Fitting a minibinder to the surface of WhiB

A protein surface that mixes aromatic rings, acidic side chains and exposed backbone poses an awkward chemical problem. A binder must cover the greasy parts while repaying every polar group for the water it loses. The target here was such a surface, on the transcriptional regulator WhiB from Actinopolyspora mortivallis, and the binder was a helical miniprotein of 73 residues. All structures and binding effects described here were inferred by computation, and none was measured.

Target sequence: MDTMSTDWQHRASCRDQDPELFFPVSEVGPGAQQVQRAKAVCASCPVRSECLAYAQSHGLDFGIFGGMTPDERRKSARRARRSTASNGAQSSTARQ

Starting binder: PREEMARLAKRLIKASTDLIAIRAAEVQLRRFERDPSERAARRLMKELVAASRGAKDSEEAREILRRLEALVQ

Structure prediction before any mutation:
């Protein structure tokens, strides 16, 4: 699969940044600001969706990819597997 | 064993073409070199396994990974 290979990675905006920015130790305290800075870089990335798909398909559990933390990606993956389930219909439009 | 683990980690990272996995492994390698604990070694090992999947020469990557696993074990 061409787009799921590593070719698109050369276009990622995060390549110009210190890698540590995208691997916060914690999402709270100083880590919360680091997460927001990393997300801002990802938000402007032309391959953000490819990056997120890569992280989801490989089950990455460390680092911010596609603008999502590992926890956010895990939650998103669970919702995708259950996207047809009616449980989310009761409250889902308020949050994600 | 710390120096050899770091050396092998750098070799495996260099062998990989997966920039995402490389960046994660580099972060954990830097942390391991600053504080070479068992926990840091396990975190590094996890990311090196991921990086090995991006290696074009999978035989080389598997050999390096086996040597790394022996050091962590």
């Amino acid at each position: 699969m061409d787009t799921m290979s590593t070719d698109w990675q050369h276009r990622a905006s995060c390549r110009d940044q210190d890698p540590e920015l995208f691997f916060p130790v914690s999402e709270v305290g100083p880590g919360a600001q680091q997460v927001q800075r990393a997300k801002a870089v990802c938000a402007s990335c032309p391959v953000r969706s490819e990056c997120l798909a890569y992280a989801q398909s490989h089950g990455l559990d460390f680092g911010i990819f596609g603008g999502m933390t590992p926890d956010e990606r895990r939650k998103s993956a669970r919702r995708a597997r259950r996207s047809t389930a009616s449980n989310g219909a009761q409250s889902s439009t308020a949050r994600q | 064993p710390r120096e050899e683990m770091a050396r092998l980690a750098k070799r495996l990272i260099k062998a990989s073409t997966d920039l995402i996995a490389i960046r994660a492994a580099e972060v954990q390698l830097r942390r391991f070199e600053r504080d070479p604990s068992e926990r840091a070694a396990r975190r590094l090992m996890k990311e090196l396994v991921a990086a090995s999947r991006g290696a074009k020469d999978s035989e080389e990557a598997r050999e390096i990974l086996r040597r790394l696993e022996a050091l962590v074990q």

At the start, the binder's second helix lay across the target's W8, P19, F23, Y54 and F62, and its third helix approached the target loop carrying D61 and F62. Each variant was compared with the parent sequence, meaning the best design up to that point.

The complex between the target and the R53K variant was predicted to be about as tight as the parent's. Neither arginine nor lysine at this third-helix position made lasting contact with the target, and the swap preserved the positive charge. The parent was kept.

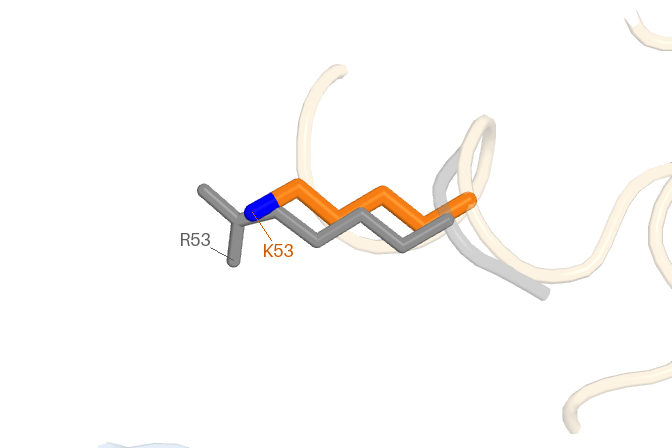
R53K is shown with no target residue near enough to draw; in close-ups the old side chain is gray, the new one orange and target residues blue. Throughout, dashed lines are the polar contacts of just the one model drawn; a bond that most other predictions lack is treated as absent in the text.

A24F, compared with the parent sequence, produced looser predicted binding. The alanine, in the second helix, had rested against the target's F23 and F62. The phenylalanine could not be placed reliably, so its contacts were unknown. Aromatic neighbours can seem to invite another ring, but there may simply have been too little room. Alanine stayed.

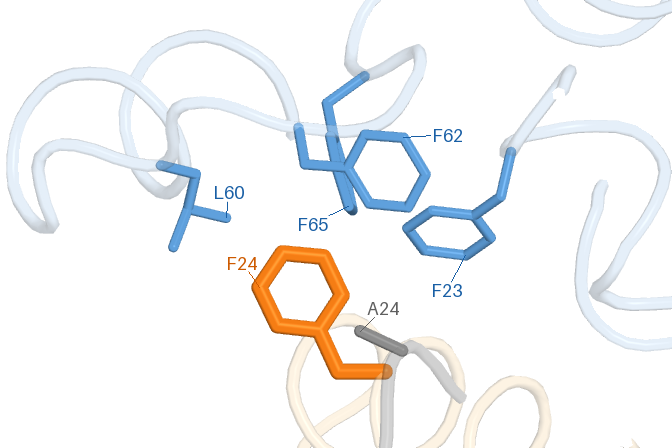
A24F is shown with target F23, L60, F62 and F65.

Next came I20M, and this binder was predicted to bind more strongly than the parent. Isoleucine, early in the second helix, had touched the target's W8, Y54 and F65. Methionine kept these partners and also reached target Q9 and C14, while binder L19 gained contact with target R15. Being longer, unbranched and flexible, methionine probably followed the shape of this aromatic pocket more closely. I20M became part of the parent sequence.

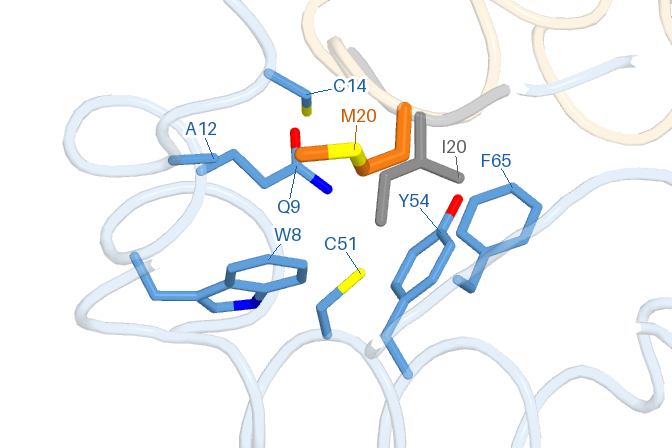
I20M is shown with target W8, Q9, C14, Y54 and F65.

For predicted binding to the target, E47M was highly beneficial. The glutamate, in the third helix, had lain against target F62 with its negative charge close to that of target D61. Methionine removed this pairing of like charges and nestled against both L60 and F62 of the target. Relief of repulsion and better nonpolar burial probably both helped, though this variant could not separate them.

The surrounding contacts shifted too. Binder A21 gained a backbone hydrogen bond to target Y54, and binder R31 and R43 settled against target F23 and F62 respectively, while binder L19 stopped leaning on target Q9 and R15. E47M was carried forward.

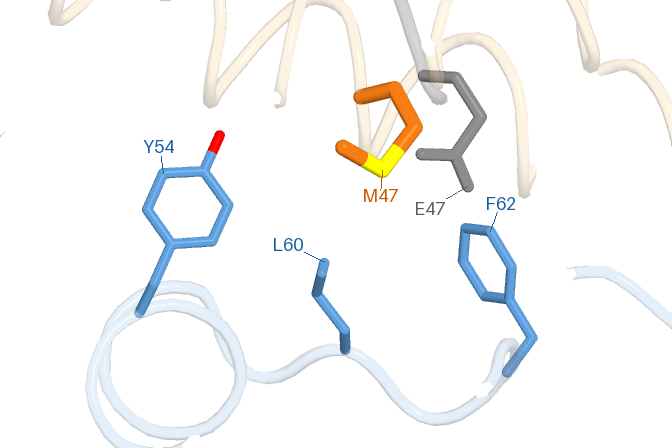
E47M is shown with target Y54, L60 and F62.

When R34L was put into the binder, predicted affinity held about level. Neither side chain at this second-helix position engaged the target persistently. A hydrophobic residue generally earns little without a surface to bury itself against, and the mutation was not kept.

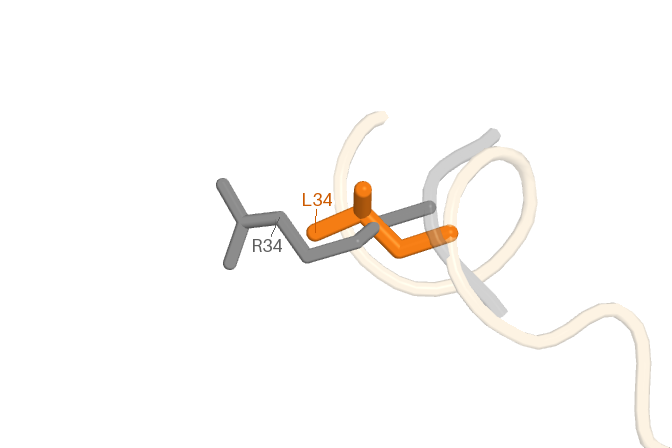
R34L is shown with no target residue near enough to draw.

The complex with the R31N variant was predicted to be less tight than the parent's. This second-helix arginine had formed a salt bridge with target E20, hydrogen bonded to the backbone of target F23, and lain against that same residue. Asparagine, short and uncharged, maintained none of this. Binder R30 picked up contact with target E20, apparently too little to compensate, so R31 stayed.

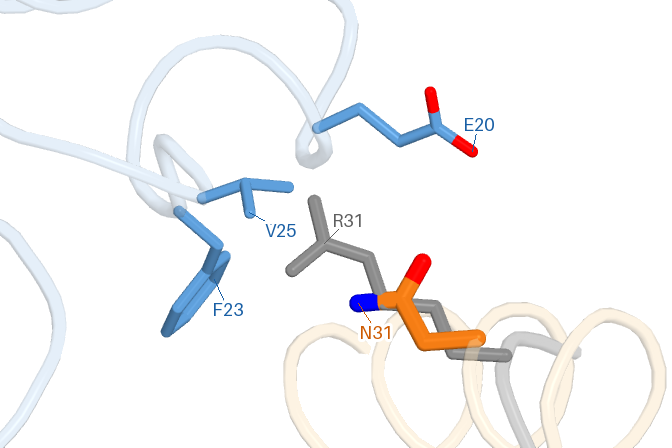
R31N is shown with target E20, F23 and V25.

A50V, compared with the parent sequence, produced tighter predicted binding. Both alanine and valine at this third-helix position touched target H58, but valine offered more nonpolar surface and may have fitted the histidine more snugly. Nearby, binder K46 moved its hydrogen bond from the backbone of target G59 to that of H58, and binder R53 no longer lay against H58. The gain could therefore have come partly from local rearrangement. A50V joined I20M and E47M in the parent.

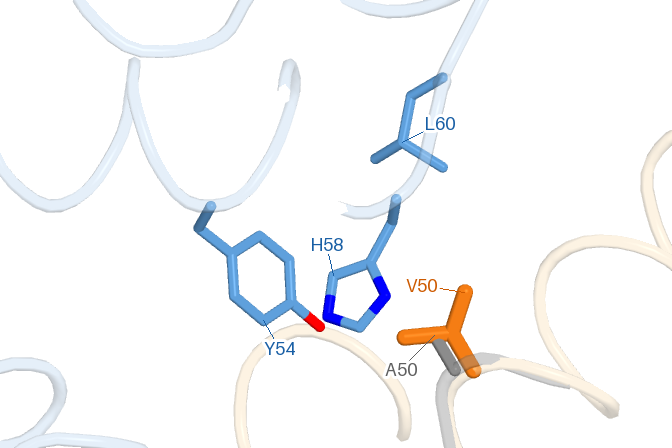
A50V is shown with target Y54, H58 and L60.

T17G was evaluated next, and was predicted to bind about as strongly as the parent. The threonine, in the loop before the binder's second helix, only grazed target T6, as did glycine. Its side chain seemed to contribute little, and the parent was unchanged.

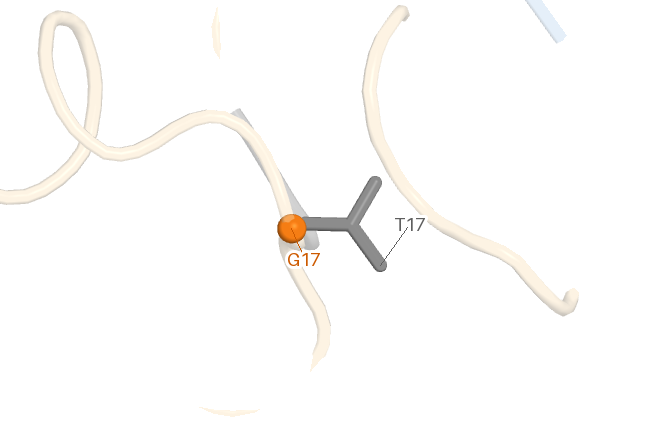
T17G is shown with no target residue near enough to draw.

For predicted binding, R53K was roughly neutral in the current parent. Here the binder's arginine had a hydrogen bond to target H58, whereas lysine merely brushed the histidine. A hydrogen bond that is open to solvent often adds little, because water makes a good substitute partner, and that may have applied here. Arginine was retained.

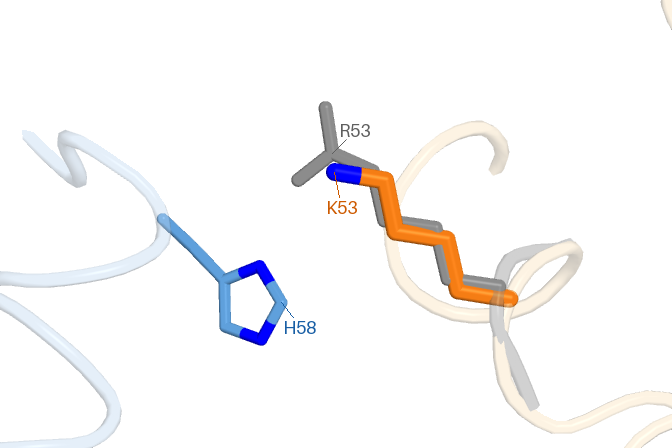
R53K is shown with target H58.

When A24G was introduced, predicted affinity stayed about the same. Removing the methyl group reduced the contact with target F23 to a glancing one. Binder M47 also lost touch with target L60, while binder V50 reached target Y54 and binder K46 regained its hydrogen bond to the target's G59 backbone. Taken with A24F, this suggested that being small mattered more at position 24 than the methyl contact did. The parent kept alanine.

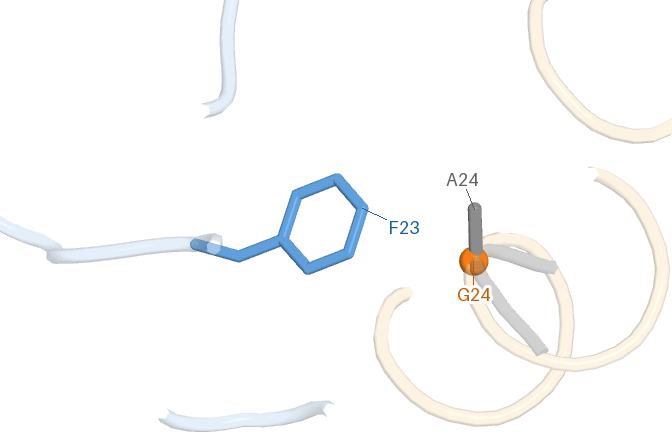
A24G is shown with target F23.

The complex with R31N, now made in the parent containing V50, was again predicted to be less tight. The salt bridge to target E20 and the contacts with target F23 disappeared, and asparagine found no stable partner. The change on the third helix had apparently not eased the need for this arginine, which remained.

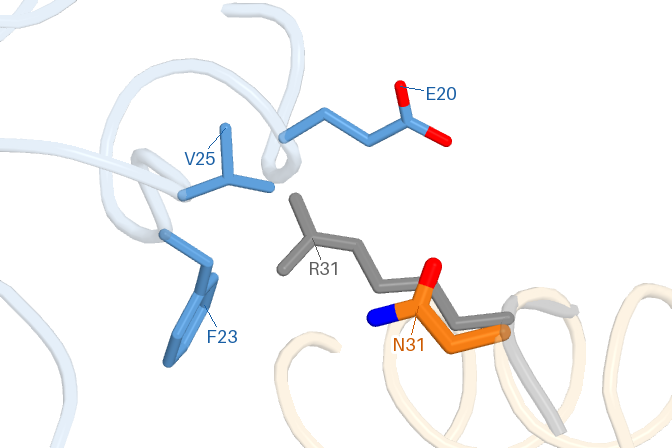
R31N in the V50 parent is shown with target E20, F23 and V25.

R34L, compared with this same parent, produced essentially equivalent predicted binding. As before, neither arginine nor leucine held a contact with the target. Though only a helical turn beyond binder R31, this position seemed to lie outside the working interface, and it was left alone.

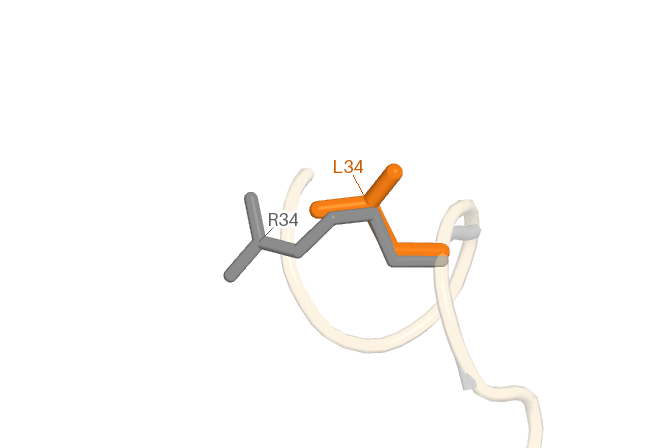
R34L in the V50 parent is shown with no target residue near enough to draw.

On evaluation, the V50L binder was predicted to bind more weakly than the parent. Leucine kept the contact with target H58 and extended to target Y54, and binder L19 regained contact with target Q9. The added contacts did not explain the loss. One possible reading of the alanine, valine and leucine series was that valine filled the available space, while leucine fitted only with some strain. Valine stayed.

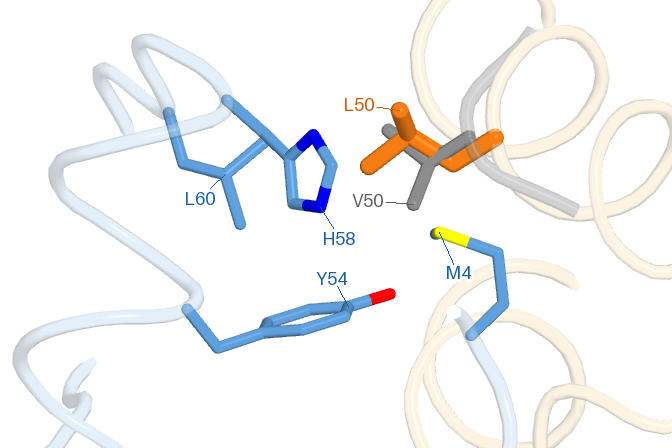
V50L is shown with target Y54, H58 and L60.

For predicted binding to the target, R23L was detrimental. This arginine in the binder's second helix had hydrogen bonded to the backbone of target C14 and Q17 while lying against target P19. Leucine preserved only the proline contact. Backbone carbonyls need hydrogen bond donors, which a hydrocarbon side chain cannot supply, and this probably accounted for the loss. R23 was kept.

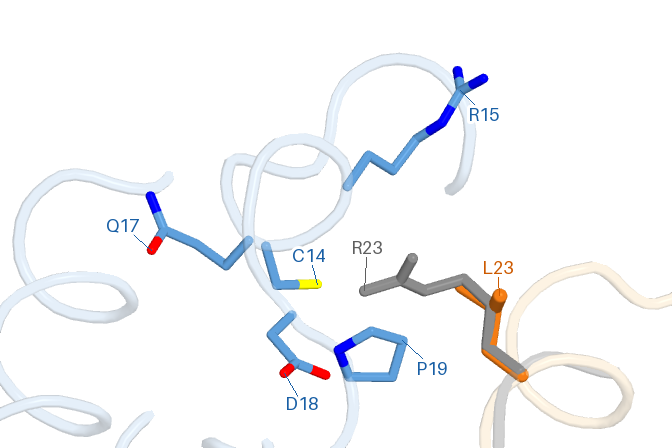
R23L is shown with target C14, Q17 and P19.

When R31L was put into the binder, predicted affinity fell. Leucine only skimmed target E20, and the arginine's salt bridge and its contacts with target F23 were gone. Binder R34 formed a salt bridge with E20 instead, but that did not restore the predicted binding. A nearby positive charge was apparently no substitute for an arginine that also engaged F23, and the mutation was dropped.

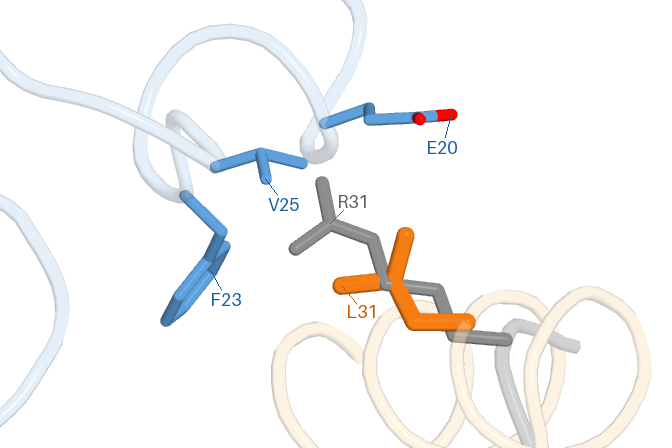
R31L is shown with target E20, F23 and V25.

The complex with the R31E variant was predicted to be less tight than the parent's. Glutamate made no lasting contact with the target. It could neither pair with the acidic target E20 nor donate a hydrogen bond to the target's F23 backbone. Since neutral replacements had also lost ground, the missing arginine interactions could explain the result without invoking repulsion. R31 remained.

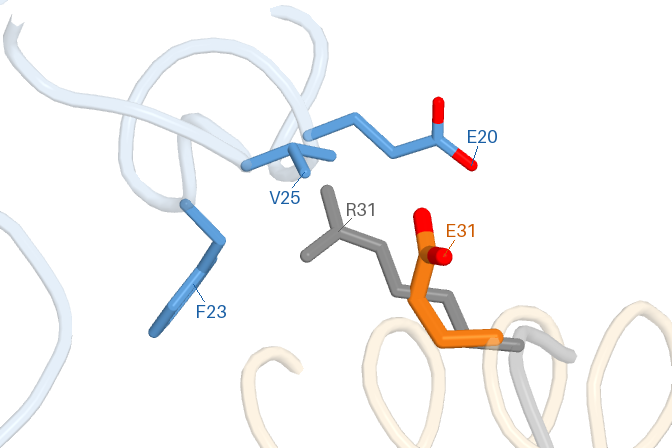
R31E is shown with target E20, F23 and V25.

The best design overall was I20M/E47M/A50V. It was predicted to bind far better than the starting binder, and its interface was modelled with confidence.

Final binder: PREEMARLAKRLIKASTDLMAIRAAEVQLRRFERDPSERAARRLMKMLVVASRGAKDSEEAREILRRLEALVQ

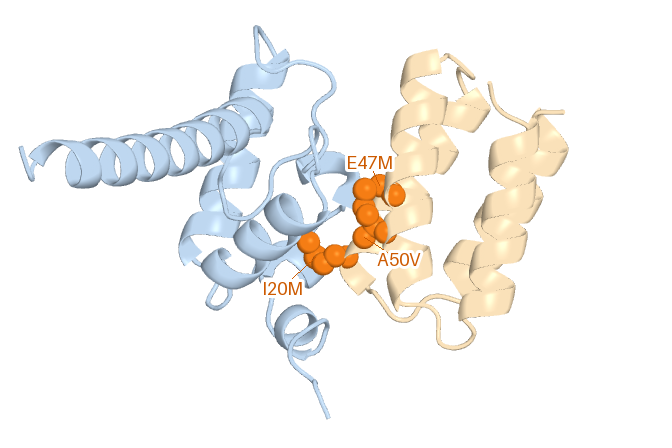
The whole final complex is shown with the target pale blue, the binder pale orange and the side chains that differ from the start as orange spheres.

On this target, the predictions favored well-fitted nonpolar side chains at three binder positions. These were methionine at 20, in the pocket formed by target W8, Y54 and F65; methionine at 47, against target L60 and F62; and valine at 50, beside target H58. They also favored arginine at 23, to serve the target backbone at C14 and Q17, and at 31, to engage target E20 and F23 together. Position 24 suited a small residue, while 17, 34 and 53 tolerated the mutations tried.

The choices that the predictions disfavored were an acidic side chain next to target D61, a bulky ring at binder position 24, leucine in place of valine at 50, and replacing R23 or R31 with a side chain unable to make their polar contacts.